Designing a nanobody against a LysR family regulator

A phenylalanine on a loop, flanked by helices, marks this site on a LysR family transcriptional regulator from Bacillales. The binder is a nanobody, numbered sequentially along its chain. All structures are computed, and each change in binding is a structure prediction model's judgment of the interface, not a measurement.

Target: MEIKWLKTFIIAASYENFRQASEDLFLTQPAVSKHIQRLQQELGAELFKKKGKHIALTEAGRFFLPHAQKMVRAYEEGVGNFKLWKQGYNRKLTISES

Starting nanobody: QVQLQESGGGLVQAGGSLRLSCAASGNLSSIAAVGWYRQAPGKEREFVAAINIFGSTKYADSVKGRFTISRDNAKNTVYLQMNSLKPEDTAVYYCASVSRDYWGQGTQVTVSS

Structure prediction before any mutation:
Amino acid sequence: MEIKWLKTFIIAASYENFRQASEDLFLTQPAVSKHIQRLQQELGAELFKKKGKHIALTEAGRFFLPHAQKMVRAYEEGVGNFKLWKQGYNRKLTISES
Amino acid sequence: QVQLQESGGGLVQAGGSLRLSCAASGNLSSIAAVGWYRQAPGKEREFVAAINIFGSTKYADSVKGRFTISRDNAKNTVYLQMNSLKPEDTAVYYCASVSRDYWGQGTQVTVSS
């Protein structure tokens, strides 16, 4: 499972329109659709359905959305906190030399 | 839901630098893209720069090479570093979500010649 797919899903759910989502993600519409297809394949469920010219969340999509948001937040917090820890460690080594 | 608040504006001489901040009160990861826009007196509001949830950036031609947009997900903040400022950069700068449903109050940037 790729964080990019989760980020794409969260934004597509908010816009309910793959074209508008692709514009703000700086991706092509086929790339957005591929991210969603990959995520759906891994989960074994359809997350969107067509609603006229727009898309809408399925029941599975509505269930998964808050979980996707938590996963992205946890990922970004973990990577961010690790970078701060690493920066503090390197600074500690520098200070001990002065 | 998500609120955006600008800071860092002020008066600066031509050739100088300023760094604008856009702090989000919600989860910045739920916003596809955050952009900076500006409006000079008597002119229409124009796009300056944007950064999206993947970290990809876009710039107006008038600011390329001088302005840098960045985001810090841990601080829930988007920055606009403005270098080599010119009098024509004088404007109220607004931070907004790409949908433009969330706009800040604006921060004045004045570049004196």

Each mutant is built on and compared with the parent sequence, the best design so far. Edits are to the nanobody and are dropped unless said to be kept.

1. What does I53E+K58L do in CDR2? Result: It is predicted to bind far worse, with no reliable placement. Ile53 lay against target Lys7 and Ile11, and Lys58 against target Phe26. A charge beside Ile11 may be costly, but the edits are not separated here.

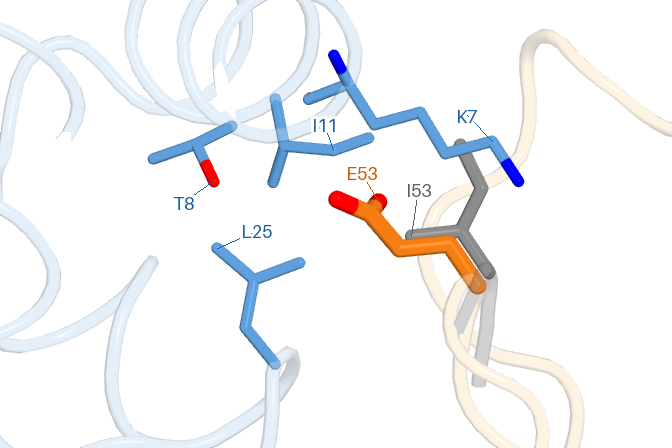
I53E laid onto the parent's pose near target Lys7 and Ile11, with the old side chain gray, the new orange and target residues blue. Each close-up shows one of several predicted models, with close polar atoms joined by dashes; the text goes by what most predictions agree on, which may be fewer bonds.

2. How does S99Q in CDR3 fare? Result: It ranks about the same. Ser99 only grazes target Tyr15, while the longer glutamine rests against it and forms a hydrogen bond, to no evident benefit.

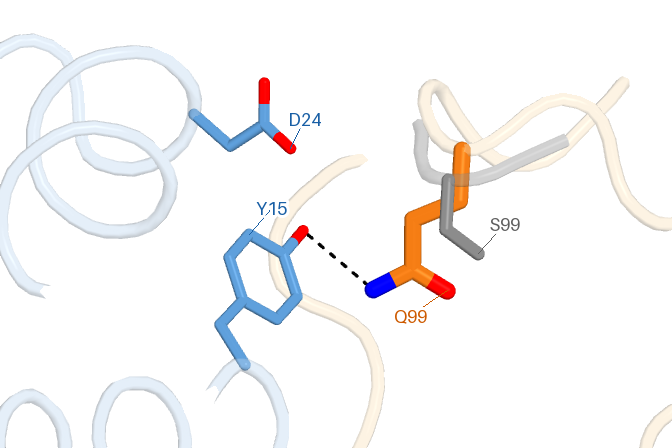
S99Q with target Tyr15 and Asp24.

3. What about S56Y in CDR2? Result: Predicted binding hardly changes. Tyrosine keeps serine's contact with target Phe26 and adds a hydrogen bond to target Lys4, perhaps worth little with so flexible a partner.

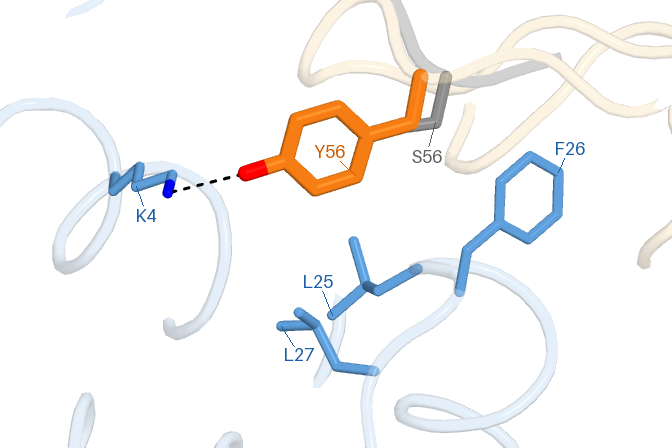
S56Y with target Lys4 and Phe26.

4. What does K58L do alone? Result: It comes out behind in the prediction. Both side chains touch target Phe26, so the contacts do not explain why. The loss is smaller than in mutant 1, suggesting that I53E did harm there too.

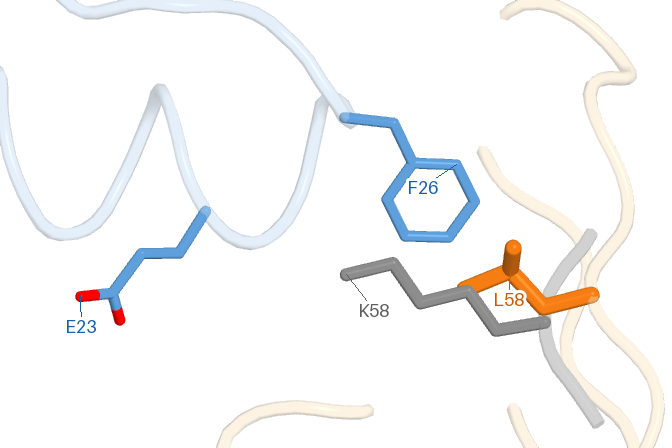
K58L with target Glu23 and Phe26.

5. How does F54I in CDR2 compare? Result: It ranks far worse, and its position on the target becomes uncertain. Phe54 sat among target Lys4, Lys7, Leu25 and Leu27. Isoleucine is also hydrophobic, but probably cannot replace the broad, flat ring.

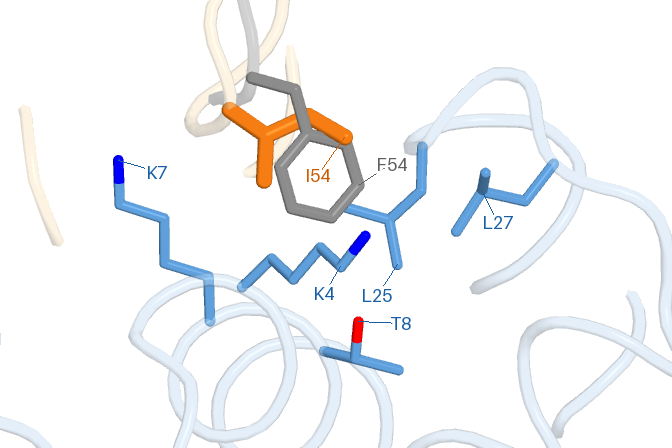
F54I with target Lys4, Lys7, Leu25 and Leu27.

6. What follows from S29R+A32N in CDR1? Result: The pair is predicted to improve binding and is kept. Arg29 gives up serine's hydrogen bond to target Glu76 and finds no lasting partner. Asn32 retains alanine's contacts with target Ile11, Tyr15 and Asp24, adding hydrogen bonds to Ser14 and Tyr15. The pose shifts: binder Ala50 meets target Phe26, Phe54 reaches target Ile11, Ile53 leaves target Lys7, and Asn52 moves its hydrogen bond from the target's Leu25 backbone to Asp24's. The new bonds may help, though neither edit is isolated.

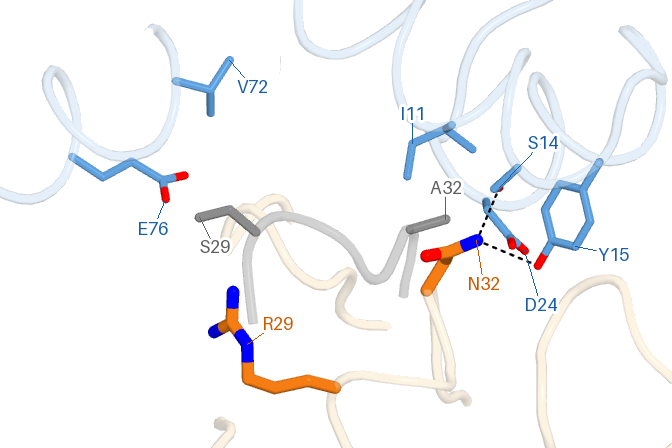
S29R+A32N with target Ile11, Ser14, Tyr15, Asp24 and Glu76.

7. What does S99R do in CDR3? Result: The prediction is roughly level. Ser99 now hydrogen-bonds to target Tyr15, Gln20 and Asp24. Arginine lies against them without those bonds, while binder Val98 and Arg100 lose contacts. Its larger surface may offset the losses.

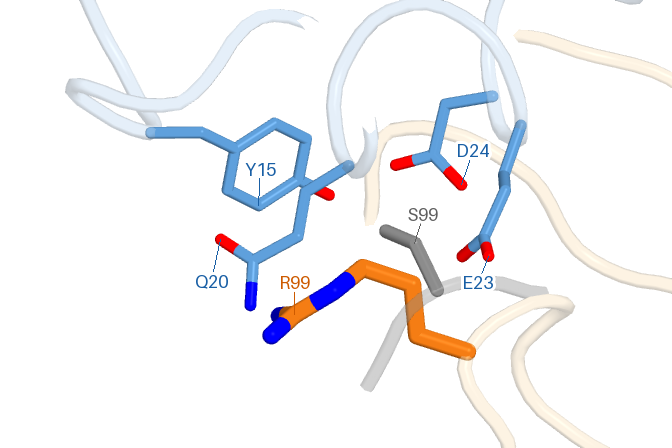
S99R with target Tyr15, Gln20 and Asp24.

8. And S56E in CDR2? Result: It ranks better and joins the parent sequence. Glutamate still touches target Phe26 and forms a salt bridge with target Lys7. Charge pairing, which serine and tyrosine cannot offer, may explain the gain.

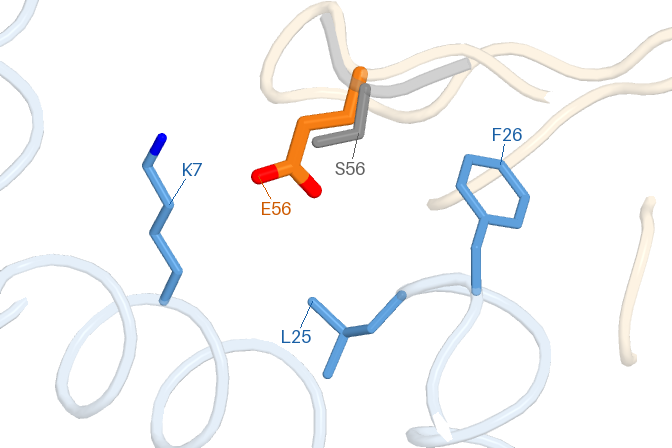
S56E with target Lys7 and Phe26.

9. How does V98T in CDR3 turn out? Result: It is less likely to bind, by the model. Threonine trades valine's contact with target Glu23 for a hydrogen bond to target Asp24, and binder Ser99 loses its hold on target Gln20 and Glu23. The new bond seems to cost the loop its fit.

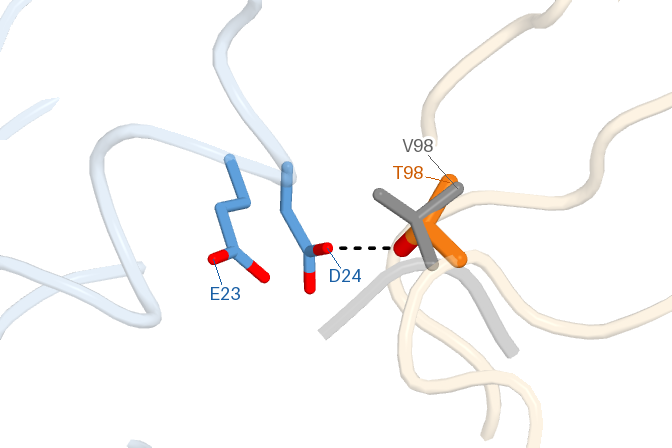
V98T with target Glu23 and Asp24.

10. What comes of A33M+T57N, in CDR1 and CDR2? Result: The pair is predicted to impair binding severely. Met33 keeps alanine's contact with target Asp24 and reaches target Phe26, which position 57 only brushes either way. Binder Asn32, Val98 and Ser99 all lose contacts. Methionine may crowd the interface, though T57N could contribute.

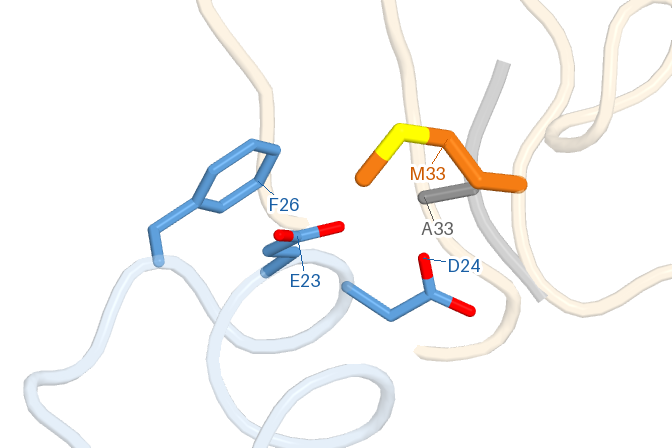
A33M with target Asp24 and Phe26.

11. What does S99Q do in the present parent sequence? Result: It comes out ahead in the prediction and is kept. Glutamine hydrogen-bonds to target Gln20, both side chain and backbone, and to Glu23 and Asp24. It rests against target Tyr15, where serine's hydrogen bond and binder Arg100's contact are lost. This edit was neutral in mutant 2, so the shifted pose probably brings partners within the amide's reach.

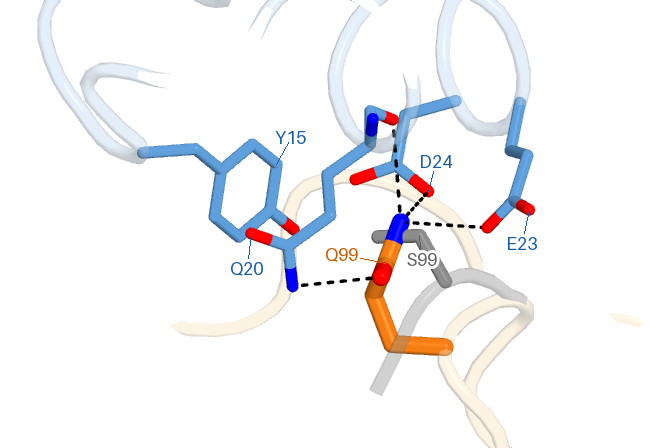
S99Q with target Tyr15, Gln20, Glu23 and Asp24.

12. How does N52D in CDR2 fare? Result: It ranks far worse, without a dependable pose. Asn52 touched target Phe26 and hydrogen-bonded to the backbone of target Asp24. Aspartate has a similar shape but no side-chain donor, and its charge is probably unwelcome near that acid.

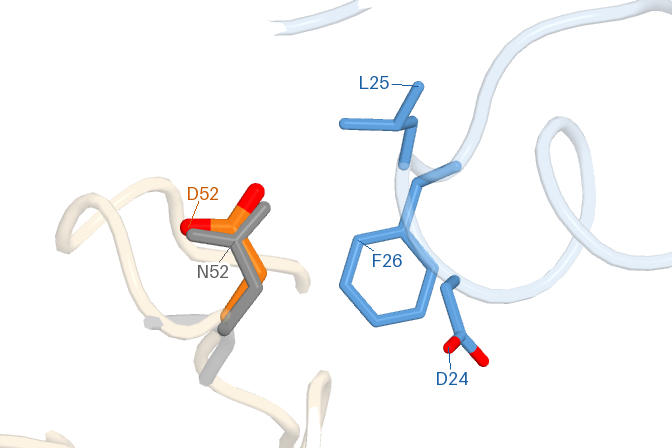
N52D with target Asp24 and Phe26.

13. What happens with F54A in CDR2? Result: It is predicted to bind much worse, and the model cannot place it with confidence. Phe54 now nestles among target Lys7, Ile10, Ile11, Leu25 and Val72. A methyl group would leave this largely hydrophobic pocket mostly empty.

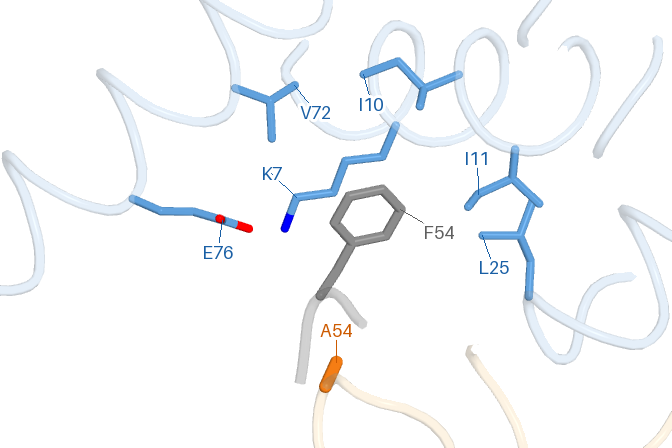
F54A with target Lys7, Ile10, Ile11, Leu25 and Val72.

14. And with F54D? Result: It falls far behind in the prediction, with no settled pose. Aspartate could in principle pair with target Lys7, but it removes the ring and brings a charge to hydrophobic neighbors.

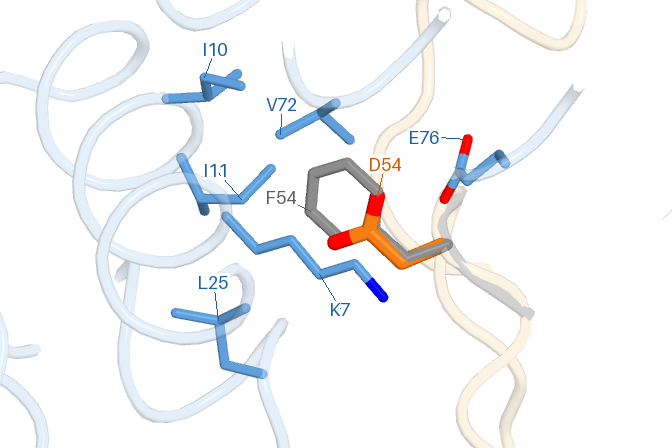
F54D laid onto the parent's pose, with target Lys7, Ile10, Ile11 and Leu25.

15. What about F54G? Result: It is much less likely to bind, by the model, and its placement is unreliable. Glycine offers the pocket no side chain and may loosen the loop. Every replacement tried points to a need for the ring's size and shape.

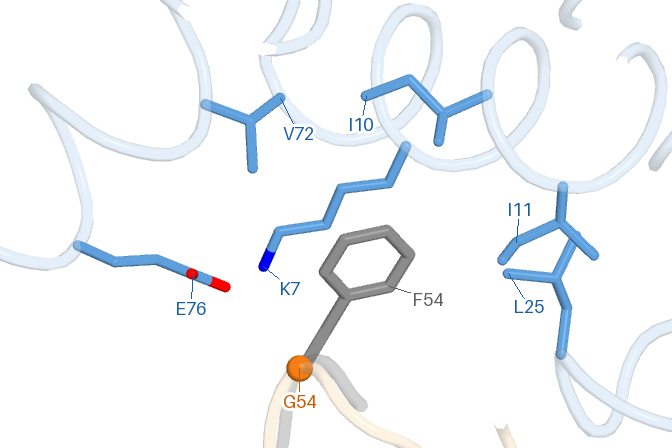
F54G laid onto the parent's pose, with target Ile10, Ile11, Leu25 and Val72.

16. What does A33S do in CDR1? Result: It ranks far worse. Serine stays against target Asp24 and adds a hydrogen bond to its backbone. Binder Asn32 also bonds to Asp24 but loses its close fit there and at target Ile11, while Gln99 loses a bond to target Gln20. As with methionine, a side chain larger than alanine's seems to disturb its neighbors.

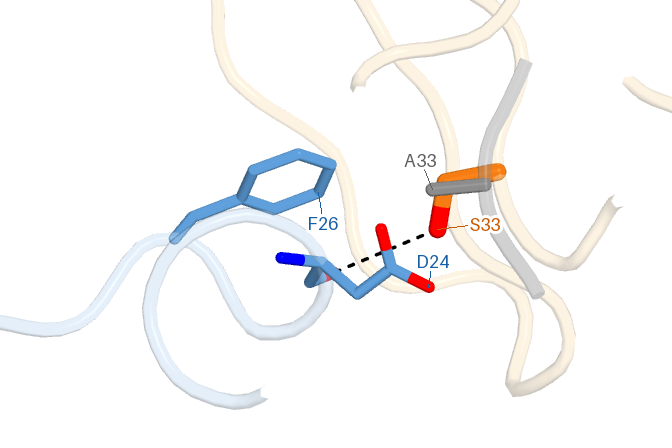
A33S with target Asp24 and Phe26.

17. How does V98I+Q99E in CDR3 compare? Result: It is predicted to bind far worse. Position 98 moves from target Glu23 to Tyr15, Glu99 retains only the Tyr15 contact, and binder Phe54 loses target Ile10. Repulsion from target Glu23 and Asp24 plausibly breaks glutamine's network, but isoleucine's share is unknown.

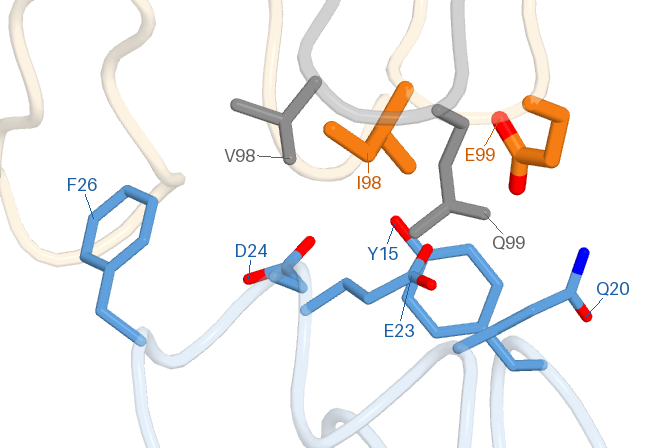
V98I+Q99E with target Tyr15, Gln20, Glu23 and Asp24.

18. What does N32A+Q99S, restoring the starting residues in CDR1 and CDR3, do? Result: The prediction puts it far behind. Ala32 loses the hydrogen bonds to target Ser14 and Tyr15. Ser99 bonds to target Tyr15 and Asp24, but no longer to Gln20 or Glu23, and binder Ala33 newly touches target Phe26. The two amides together appear to matter greatly.

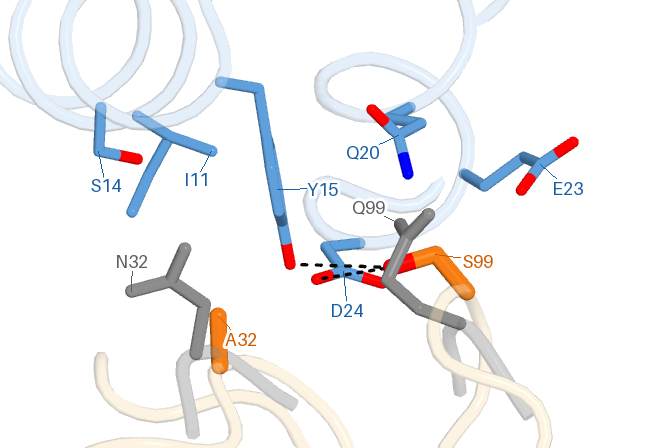
N32A+Q99S with target Ser14, Tyr15, Gln20, Glu23 and Asp24.

The best design overall is mutant 11, carrying S29R+A32N+S56E+S99Q. It is predicted to bind far better than the starting nanobody, with a confidently modelled interface.

Final nanobody: QVQLQESGGGLVQAGGSLRLSCAASGNLRSINAVGWYRQAPGKEREFVAAINIFGETKYADSVKGRFTISRDNAKNTVYLQMNSLKPEDTAVYYCASVQRDYWGQGTQVTVSS

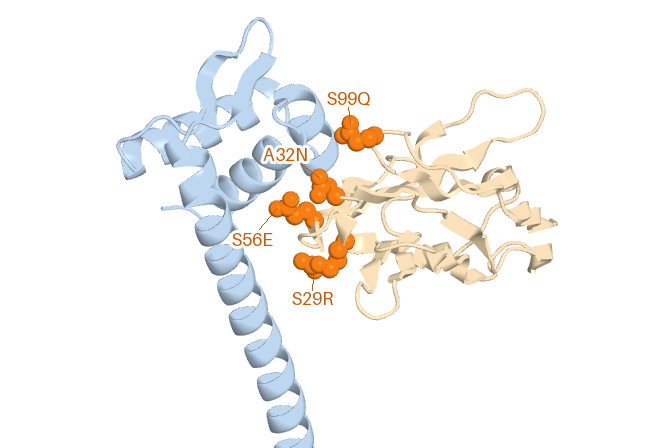
The final complex, with the target pale blue, the binder pale orange and side chains that differ from the start as orange spheres.

What does this target want from a binder? The predictions favor phenylalanine at binder position 54, in the pocket around target Ile10, Ile11, Leu25 and Val72, with hydrophobic Ile53 alongside. They also favor neutral amides: Asn32 toward target Ser14 and Tyr15, Asn52 toward the target's Asp24 backbone, and Gln99 toward target Gln20, Glu23 and Asp24. Binder Ala50, Asn52 and Lys58 cover target Phe26, while Ala33 and Val98 are best left as they are. Glutamate is favored at 56, although its salt bridge is not among the final model's contacts.

The predictions argue against shrinking Phe54, enlarging Ala33, or placing acids at 52 and probably 53 and 99. They also discourage adding a hydrogen bond at the expense of neighboring contacts.